# Single replacements in a nanobody designed against a bacterial RidA family protein

Target, a bacterial RidA family protein: MTERINISSGSPYEATVGYSRAVKVGSQVFVAGTTAPGVDAEEQAREIFERIGAGLEQAGASLSDVVRTRVFLVDIERDFDAVGAVHGEVFGEIRPACAFIGTAGLVAKDLLLEVEVDAIISE

Starting nanobody, numbered sequentially along the chain: QVQLVESGGGLVQAGGSLRLSCAVSGRTDDDDNYGWFRQAPGKEREFVATILHVGDFPLYADSVKGRFTISRDTAKNMVFLQMNSLKIEDTALYYCAVIRLVILGDPNPAKYVDYWGQGTQVTVSS

A model of the two together, with the target as the first chain:
Amino acid sequence: MTERINISSGSPYEATVGYSRAVKVGSQVFVAGTTAPGVDAEEQAREIFERIGAGLEQAGASLSDVVRTRVFLVDIERDFDAVGAVHGEVFGEIRPACAFIGTAGLVAKDLLLEVEVDAIISE
Amino acid sequence: QVQLVESGGGLVQAGGSLRLSCAVSGRTDDDDNYGWFRQAPGKEREFVATILHVGDFPLYADSVKGRFTISRDTAKNMVFLQMNSLKIEDTALYYCAVIRLVILGDPNPAKYVDYWGQGTQVTVSS
């Protein structure tokens, strides 16, 4: 049987919305869309990837296992260069399949981006 | 600046109900989220409920889900917490809050509160 593990963020919001920090199915890890505090998109991005790294670690994975990133930007024209540079810092050797996508908004007004990742733990 | 004034606290027997009110004044934003937090003696302030500006969508702590209802009246700048089926464990100082940053993956929503009220005491007796 393929085992499924739902990993909690500890957030009190999970119960109402019905989400997990990450879901592990066998060797596959799906990290929830992640946001973070920060005064600008660069600062939010750096904290986001730290939080994604922590979520992956809870599932027994690491950033080196990431095979897909999706980056949703509220203002892609303004923020692509800064966030793209951070992504390149983190994933320059790993080179996951990647998308940068403009979006109309996120759950809170001051959030400038949200990132989700998929990982596959290799043997 | 935003000011928050809570009212409606008091002494109630277990199983009873109370309705807390929060009057909001000052420089507000239509995109503000509001919440209720509580603090029992010797404990950290804990999340109770949030009402998101998007669709007035409520979020609840597991411990109060099904018993408490958060709501708002935007025309009157009021936020409410209807507390039913009160338990001794609900005894706490209850704070109204403005929350401009909501991070769904963070275990500690209190870190992102921008403005706190002074609190209103709720005491549940057996």

All structures and binding effects described here were computed, and would need to be confirmed by experiment.

## P58K

The P58K mutant's predicted engagement with the target remained steady. In the binder's CDR2, both proline and lysine only grazed target Thr16, so the added charge apparently found no partner. The starting design remained the parent sequence.

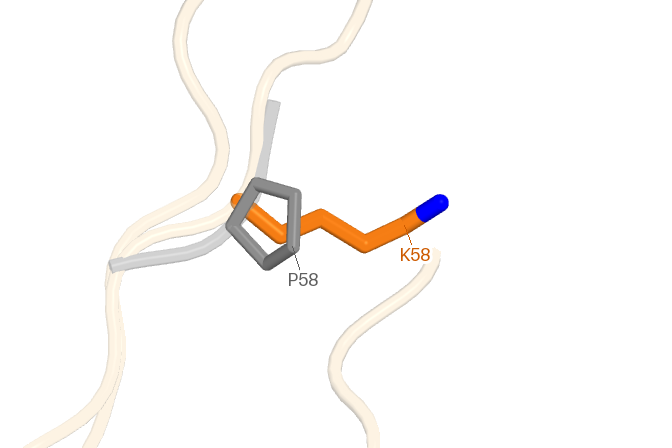
P58K, with the old side chain gray and the new one orange; target residues, blue in close-ups, are too distant to appear here. Throughout, dashed lines are the polar contacts of just the one model drawn; a bond that most other predictions lack is treated as absent in the text.

## I103L

I103L left predicted binding essentially where it was. In CDR3, Ile103 lay against target Thr35 and Ala36, and leucine kept both contacts while also reaching Pro37. The two similarly sized hydrophobic side chains seemed interchangeable along this target loop, and the replacement was not retained.

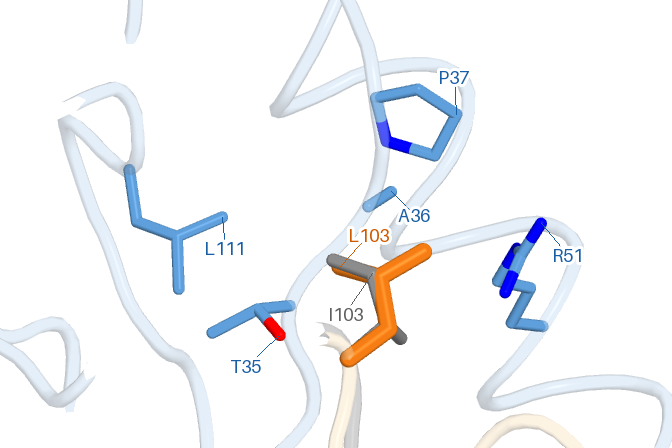
I103L with target Thr35, Ala36, Pro37, Arg51 and Leu111.

## L101Y

Modelled in complex with the target, the L101Y mutant appeared to be a stronger binder. The CDR3 leucine had rested on target Pro37 and Leu111. Tyrosine preserved those contacts, added packing against target Asp110 and hydrogen-bonded to the backbone of Gly38, suggesting that a ring with a polar tip suited this partly hydrophobic site. Binder Arg100 also gained a salt bridge to target Asp110, while binder Asp31 lost one to target Lys109. This mutant became the parent sequence.

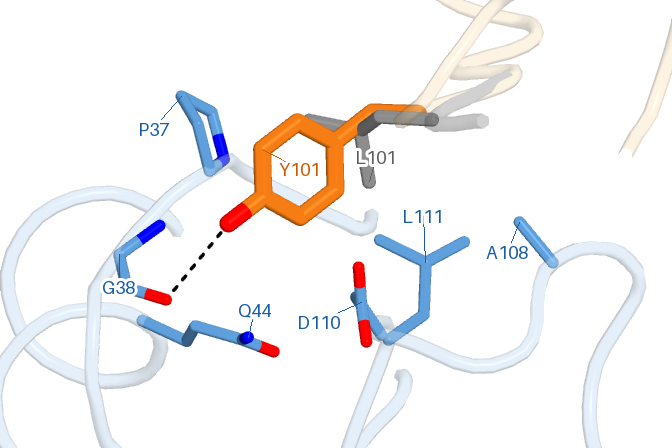
L101Y with target Pro37, Gly38, Gln44, Ala108, Asp110 and Leu111.

## R100H

The R100H mutant kept its predicted affinity. Arginine's salt bridge from CDR3 to target Asp110 gave way to a histidine hydrogen bond, and the ring lay against target Lys109 as well as Asp110. One polar interaction apparently stood in for the other, and the parent sequence was unchanged.

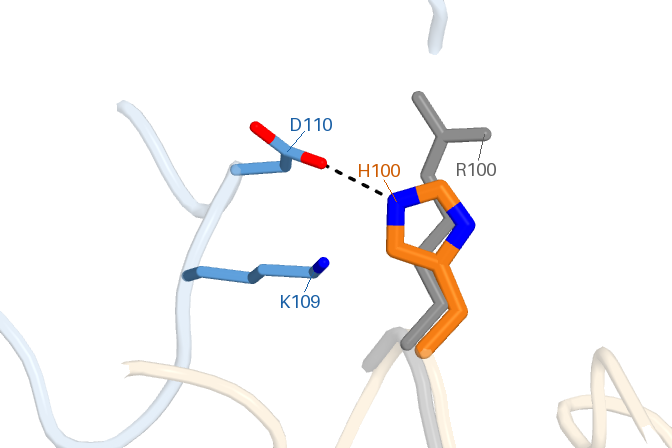
R100H with target Lys109 and Asp110.

## P107L

Predicted engagement faded in the P107L mutant, which was set aside. Both CDR3 residues contacted target Gly10. Elsewhere, binder Asn33 and Asp106 gained hydrogen bonds to target Val107 and Ser11, respectively, while binder Phe57 and Asp62 lost their packing against target Thr16 and Ala15. Proline's rigidity may have helped to seat the binder.

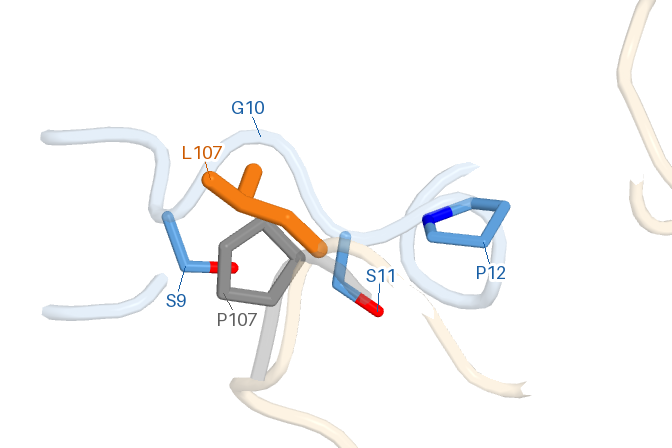
P107L with target Ser9, Gly10, Ser11 and Pro12.

## D106I

D106I pushed predicted binding sharply downward and was rejected. In the parent sequence, CDR3 Asp106 formed a salt bridge with Arg51 on a target helix, a pairing that hydrophobic isoleucine could not provide. The mutant could not be placed reliably on the target, so the lost charge was a plausible but inferred cause.

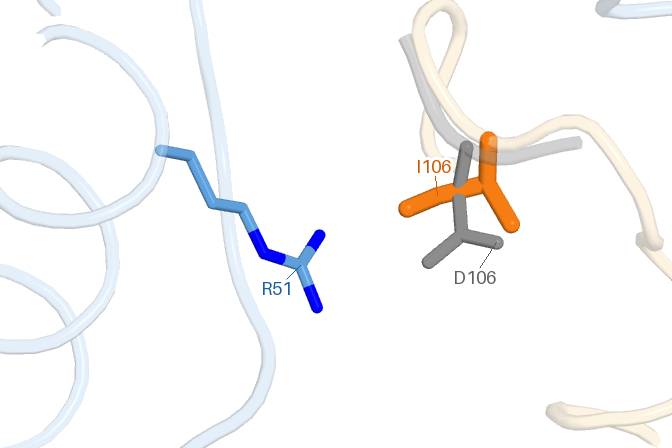
D106I with target Arg51.

## L59Q

In the model, the L59Q mutant appeared to be a far weaker binder, and it was discarded. CDR2 Leu59 had packed against target Tyr13 and Thr16, whereas the mutant yielded no dependable complex. A polar amide was probably a poor substitute for leucine beside the target's aromatic ring.

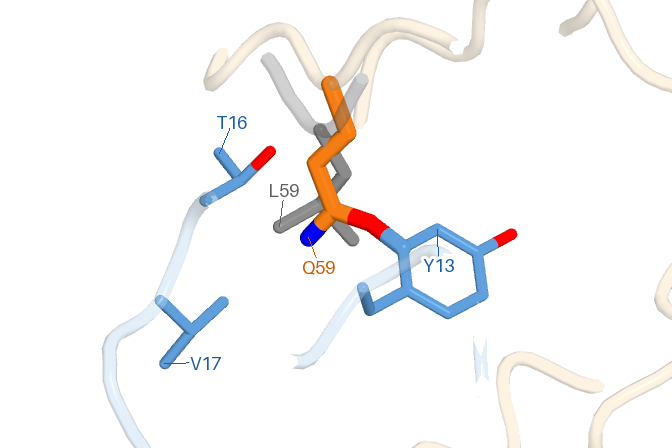
L59Q with target Tyr13, Thr16 and Val17.

## V54P

The V54P mutant retained about the same computed affinity. CDR2 Val54 only brushed target Leu106 and Val107, and proline made no lasting contact. Binder Phe57 and Tyr101 lost packing against target Thr16 and Leu111, respectively, at no evident cost. The parent sequence kept valine.

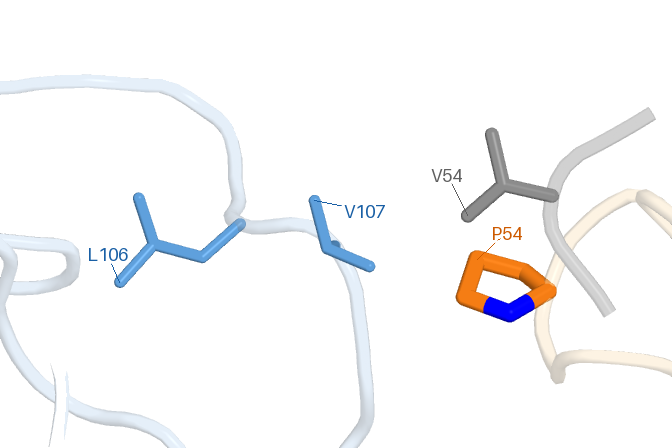
V54P with target Leu106 and Val107.

## P107F

The P107F mutant's predicted engagement fell steeply, and proline was retained. Binder Pro107 had sat against target Gly10, but with phenylalanine no trustworthy arrangement emerged. Together with P107L, this suggested that the position needed proline's compact shape, its constrained backbone, or both.

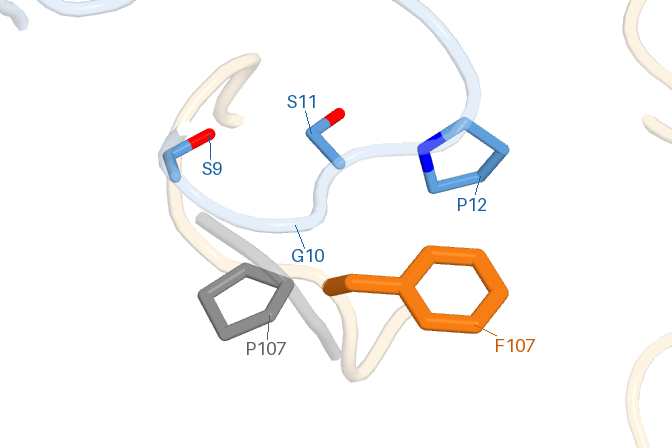
P107F with target Ser9, Gly10, Ser11 and Pro12.

## D29L

D29L moved predicted binding upward. In the parent sequence, CDR1 Asp29 made only marginal contact with target Lys109, and leucine had no consistent partner. Binder Asn33 gained a hydrogen bond to the backbone of target Val107, but that bond had also appeared in the less favorable P107L mutant, so the contacts did not clearly explain the gain. D29L joined L101Y in the parent sequence.

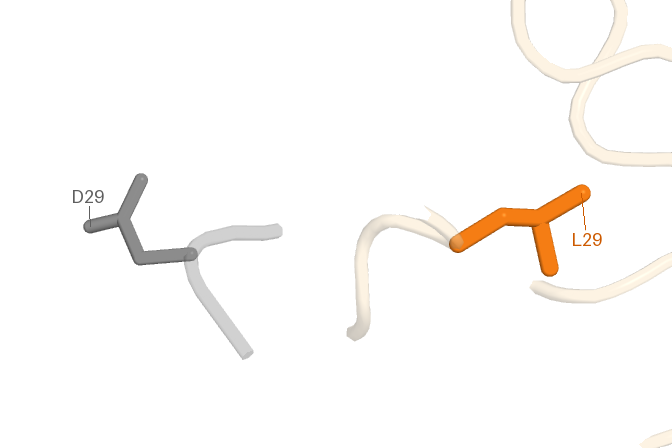
D29L, with the old binder laid onto the new pose and no target residue near enough to be drawn.

## R100L

Modelled with the target, the R100L mutant seemed a weaker binder and was not kept. Binder Arg100 had packed against target Asp110 and paired with its charge, whereas leucine merely skimmed Asp110 and Ala108. Since histidine had been tolerated, the position appeared to need a polar partner for the carboxylate, though not necessarily a salt bridge.

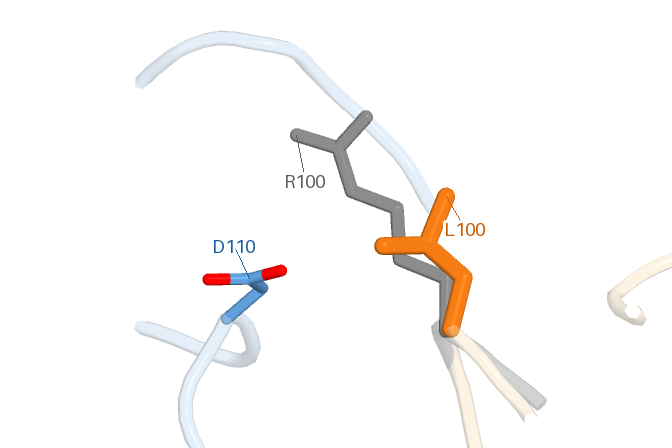
R100L with target Asp110.

## L59F

The L59F mutant held its predicted affinity. Phenylalanine kept leucine's contacts with target Tyr13 and Thr16 and added Val17, while binder Thr50 gained a hydrogen bond to target Tyr13. However, binder Tyr60 and Lys65 lost their hydrogen bonds to target Thr16 and Ala15. Gains and losses may have cancelled, and the parent sequence kept leucine.

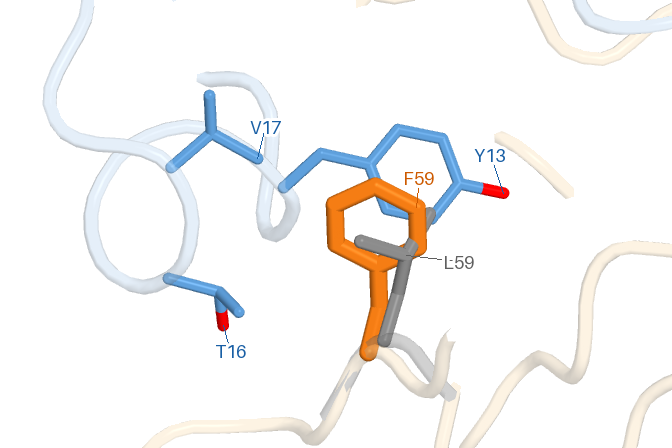
L59F with target Tyr13, Thr16 and Val17.

## D106I with D29L present

Predicted engagement again dropped steeply when D106I was made in the parent sequence carrying D29L. Binder Asp106 had still been paired with target Arg51, and isoleucine again gave no reliable complex. The CDR1 replacement evidently did not compensate, and aspartate stayed.

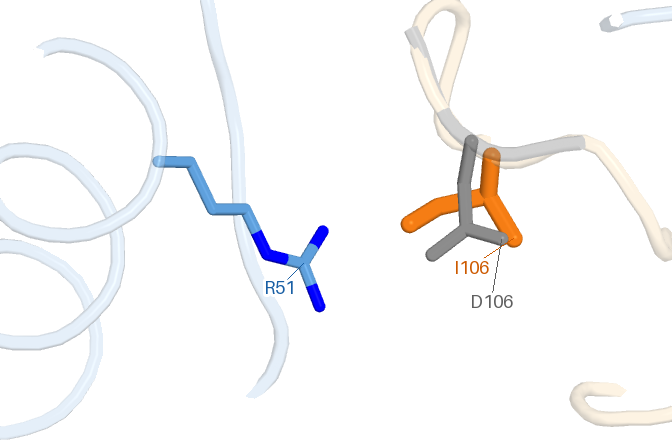
D106I with target Arg51.

## D106Q

D106Q lowered predicted binding, though less severely than D106I, and was rejected. The salt bridge to target Arg51 was lost, while Gln106 made a backbone hydrogen bond to target Ser11 and binder Leu52 gained contact with target Val107. A neutral polar residue thus seemed better tolerated than a hydrophobic one, but could not stand in for the negative charge.

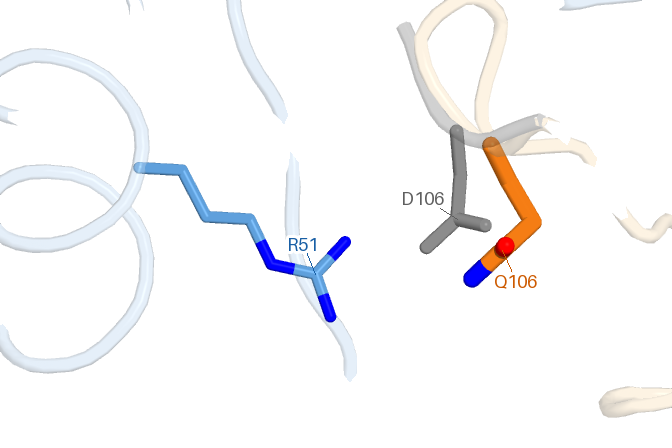
D106Q with target Arg51.

## Y101E

As modelled, the Y101E mutant looked a much weaker binder and was discarded. Binder Tyr101 had contacted target Pro37, Gly38, Asp110 and Leu111, while the mutant's placement was too uncertain to interpret. Glutamate offered less hydrophobic surface than either tyrosine or leucine, and its charge was probably repelled by target Asp110.

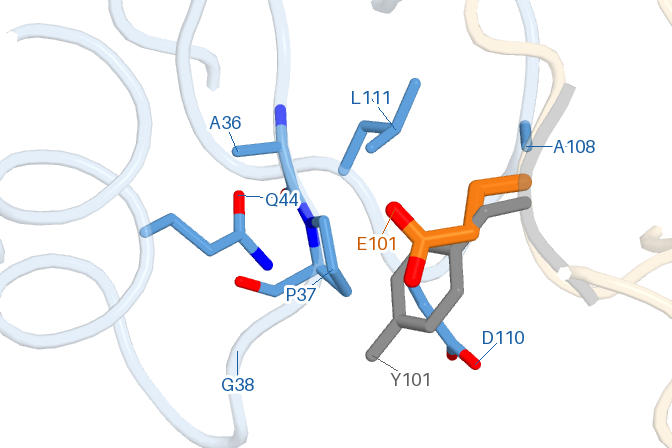
Y101E with nearby target residues, including Pro37, Gly38, Asp110 and Leu111.

## P109G

The P109G mutant lost much of its predicted affinity and was not carried forward. CDR3 Pro109 had nestled against target Pro12 and Tyr13, and no convincing bound structure was obtained without it. Glycine removed the ring and would be expected to loosen the loop, and either effect could have contributed.

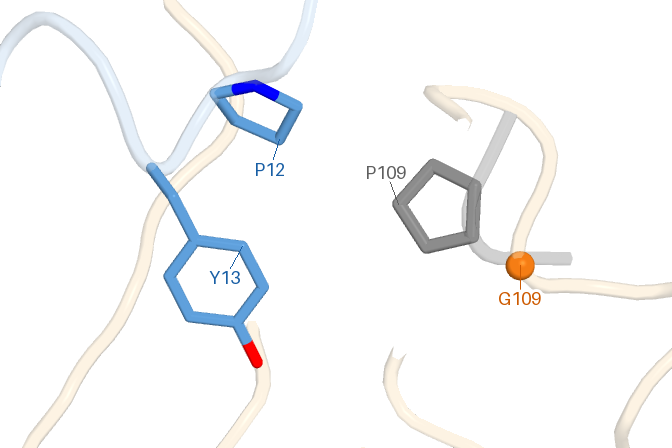
P109G with target Pro12 and Tyr13.

## F57A

The F57A mutant's computed engagement stayed about level. CDR2 Phe57 had leaned on target Thr16, whereas alanine made no persistent contact, and binder Val54 gained packing against target Val107. The ring's contact was apparently dispensable or readily offset. The parent sequence kept phenylalanine.

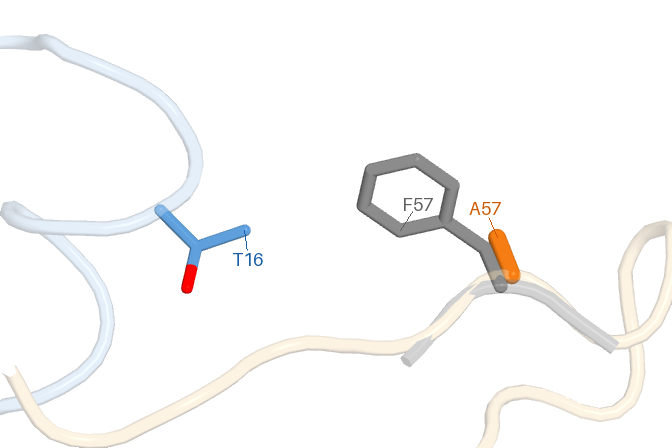
F57A with target Thr16.

## L104F

L104F raised predicted binding. CDR3 Leu104 had packed against target Tyr13 and Tyr19, and phenylalanine kept both while extending to Val17. The backbone hydrogen bond to target Tyr19 persisted, and the one to Ser11 shifted to Ser9. The larger ring probably filled this aromatic, hydrophobic patch more completely, and the replacement was retained.

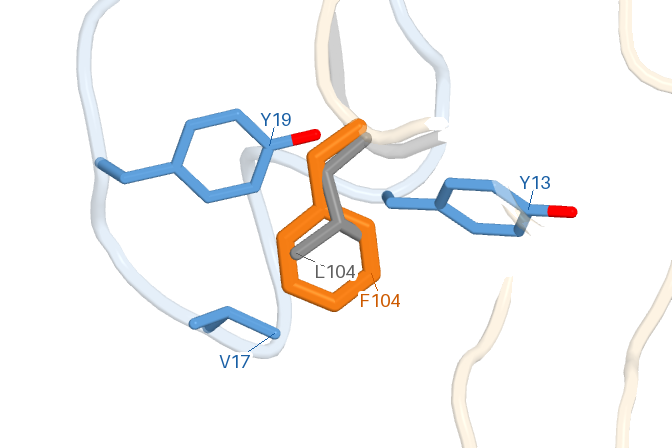
L104F with target Tyr13, Val17 and Tyr19.

## D29L, L101Y and L104F combined

The best design overall carried these three replacements: QVQLVESGGGLVQAGGSLRLSCAVSGRTLDDDNYGWFRQAPGKEREFVATILHVGDFPLYADSVKGRFTISRDTAKNMVFLQMNSLKIEDTALYYCAVIRYVIFGDPNPAKYVDYWGQGTQVTVSS

It was predicted to bind far better than the starting nanobody, although confidence in its modelled interface was moderate.

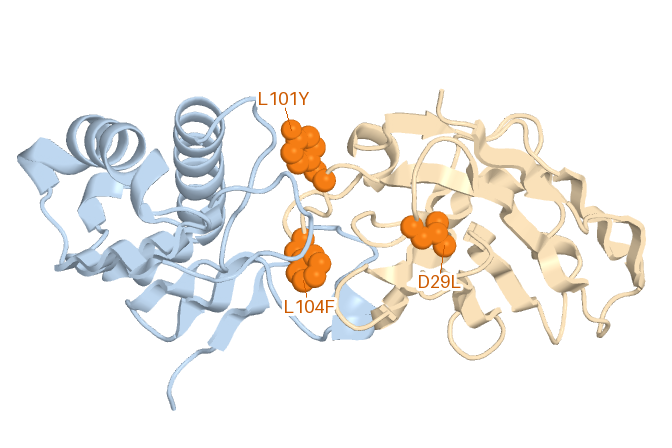
The final complex, with the target pale blue, the binder pale orange and the D29L, L101Y and L104F side chains as orange spheres.

The predictions favored an interface carried largely by CDR3, with aromatic residues at two binder positions: tyrosine at 101, against target Pro37, Gly38, Asp110 and Leu111, and phenylalanine at 104, against target Tyr13, Val17 and Tyr19. They also favored an acidic residue at binder position 106 for target Arg51, and a hydrogen-bond donor such as arginine or histidine at 100 for target Asp110. Prolines were preferred at binder positions 107 and 109, along the target loop from Gly10 to Tyr13, as was a hydrophobic leucine or phenylalanine at 59, beside target Tyr13 and Thr16.

Leucine at binder position 29 helped for unclear reasons, while the replacements tried at 54, 57, 58 and 103 made little difference. In the binder, the predictions argued against neutralizing Asp106, replacing Pro107 or Pro109, and introducing an acid at 101, a polar amide at 59 or a purely hydrophobic side chain at 100.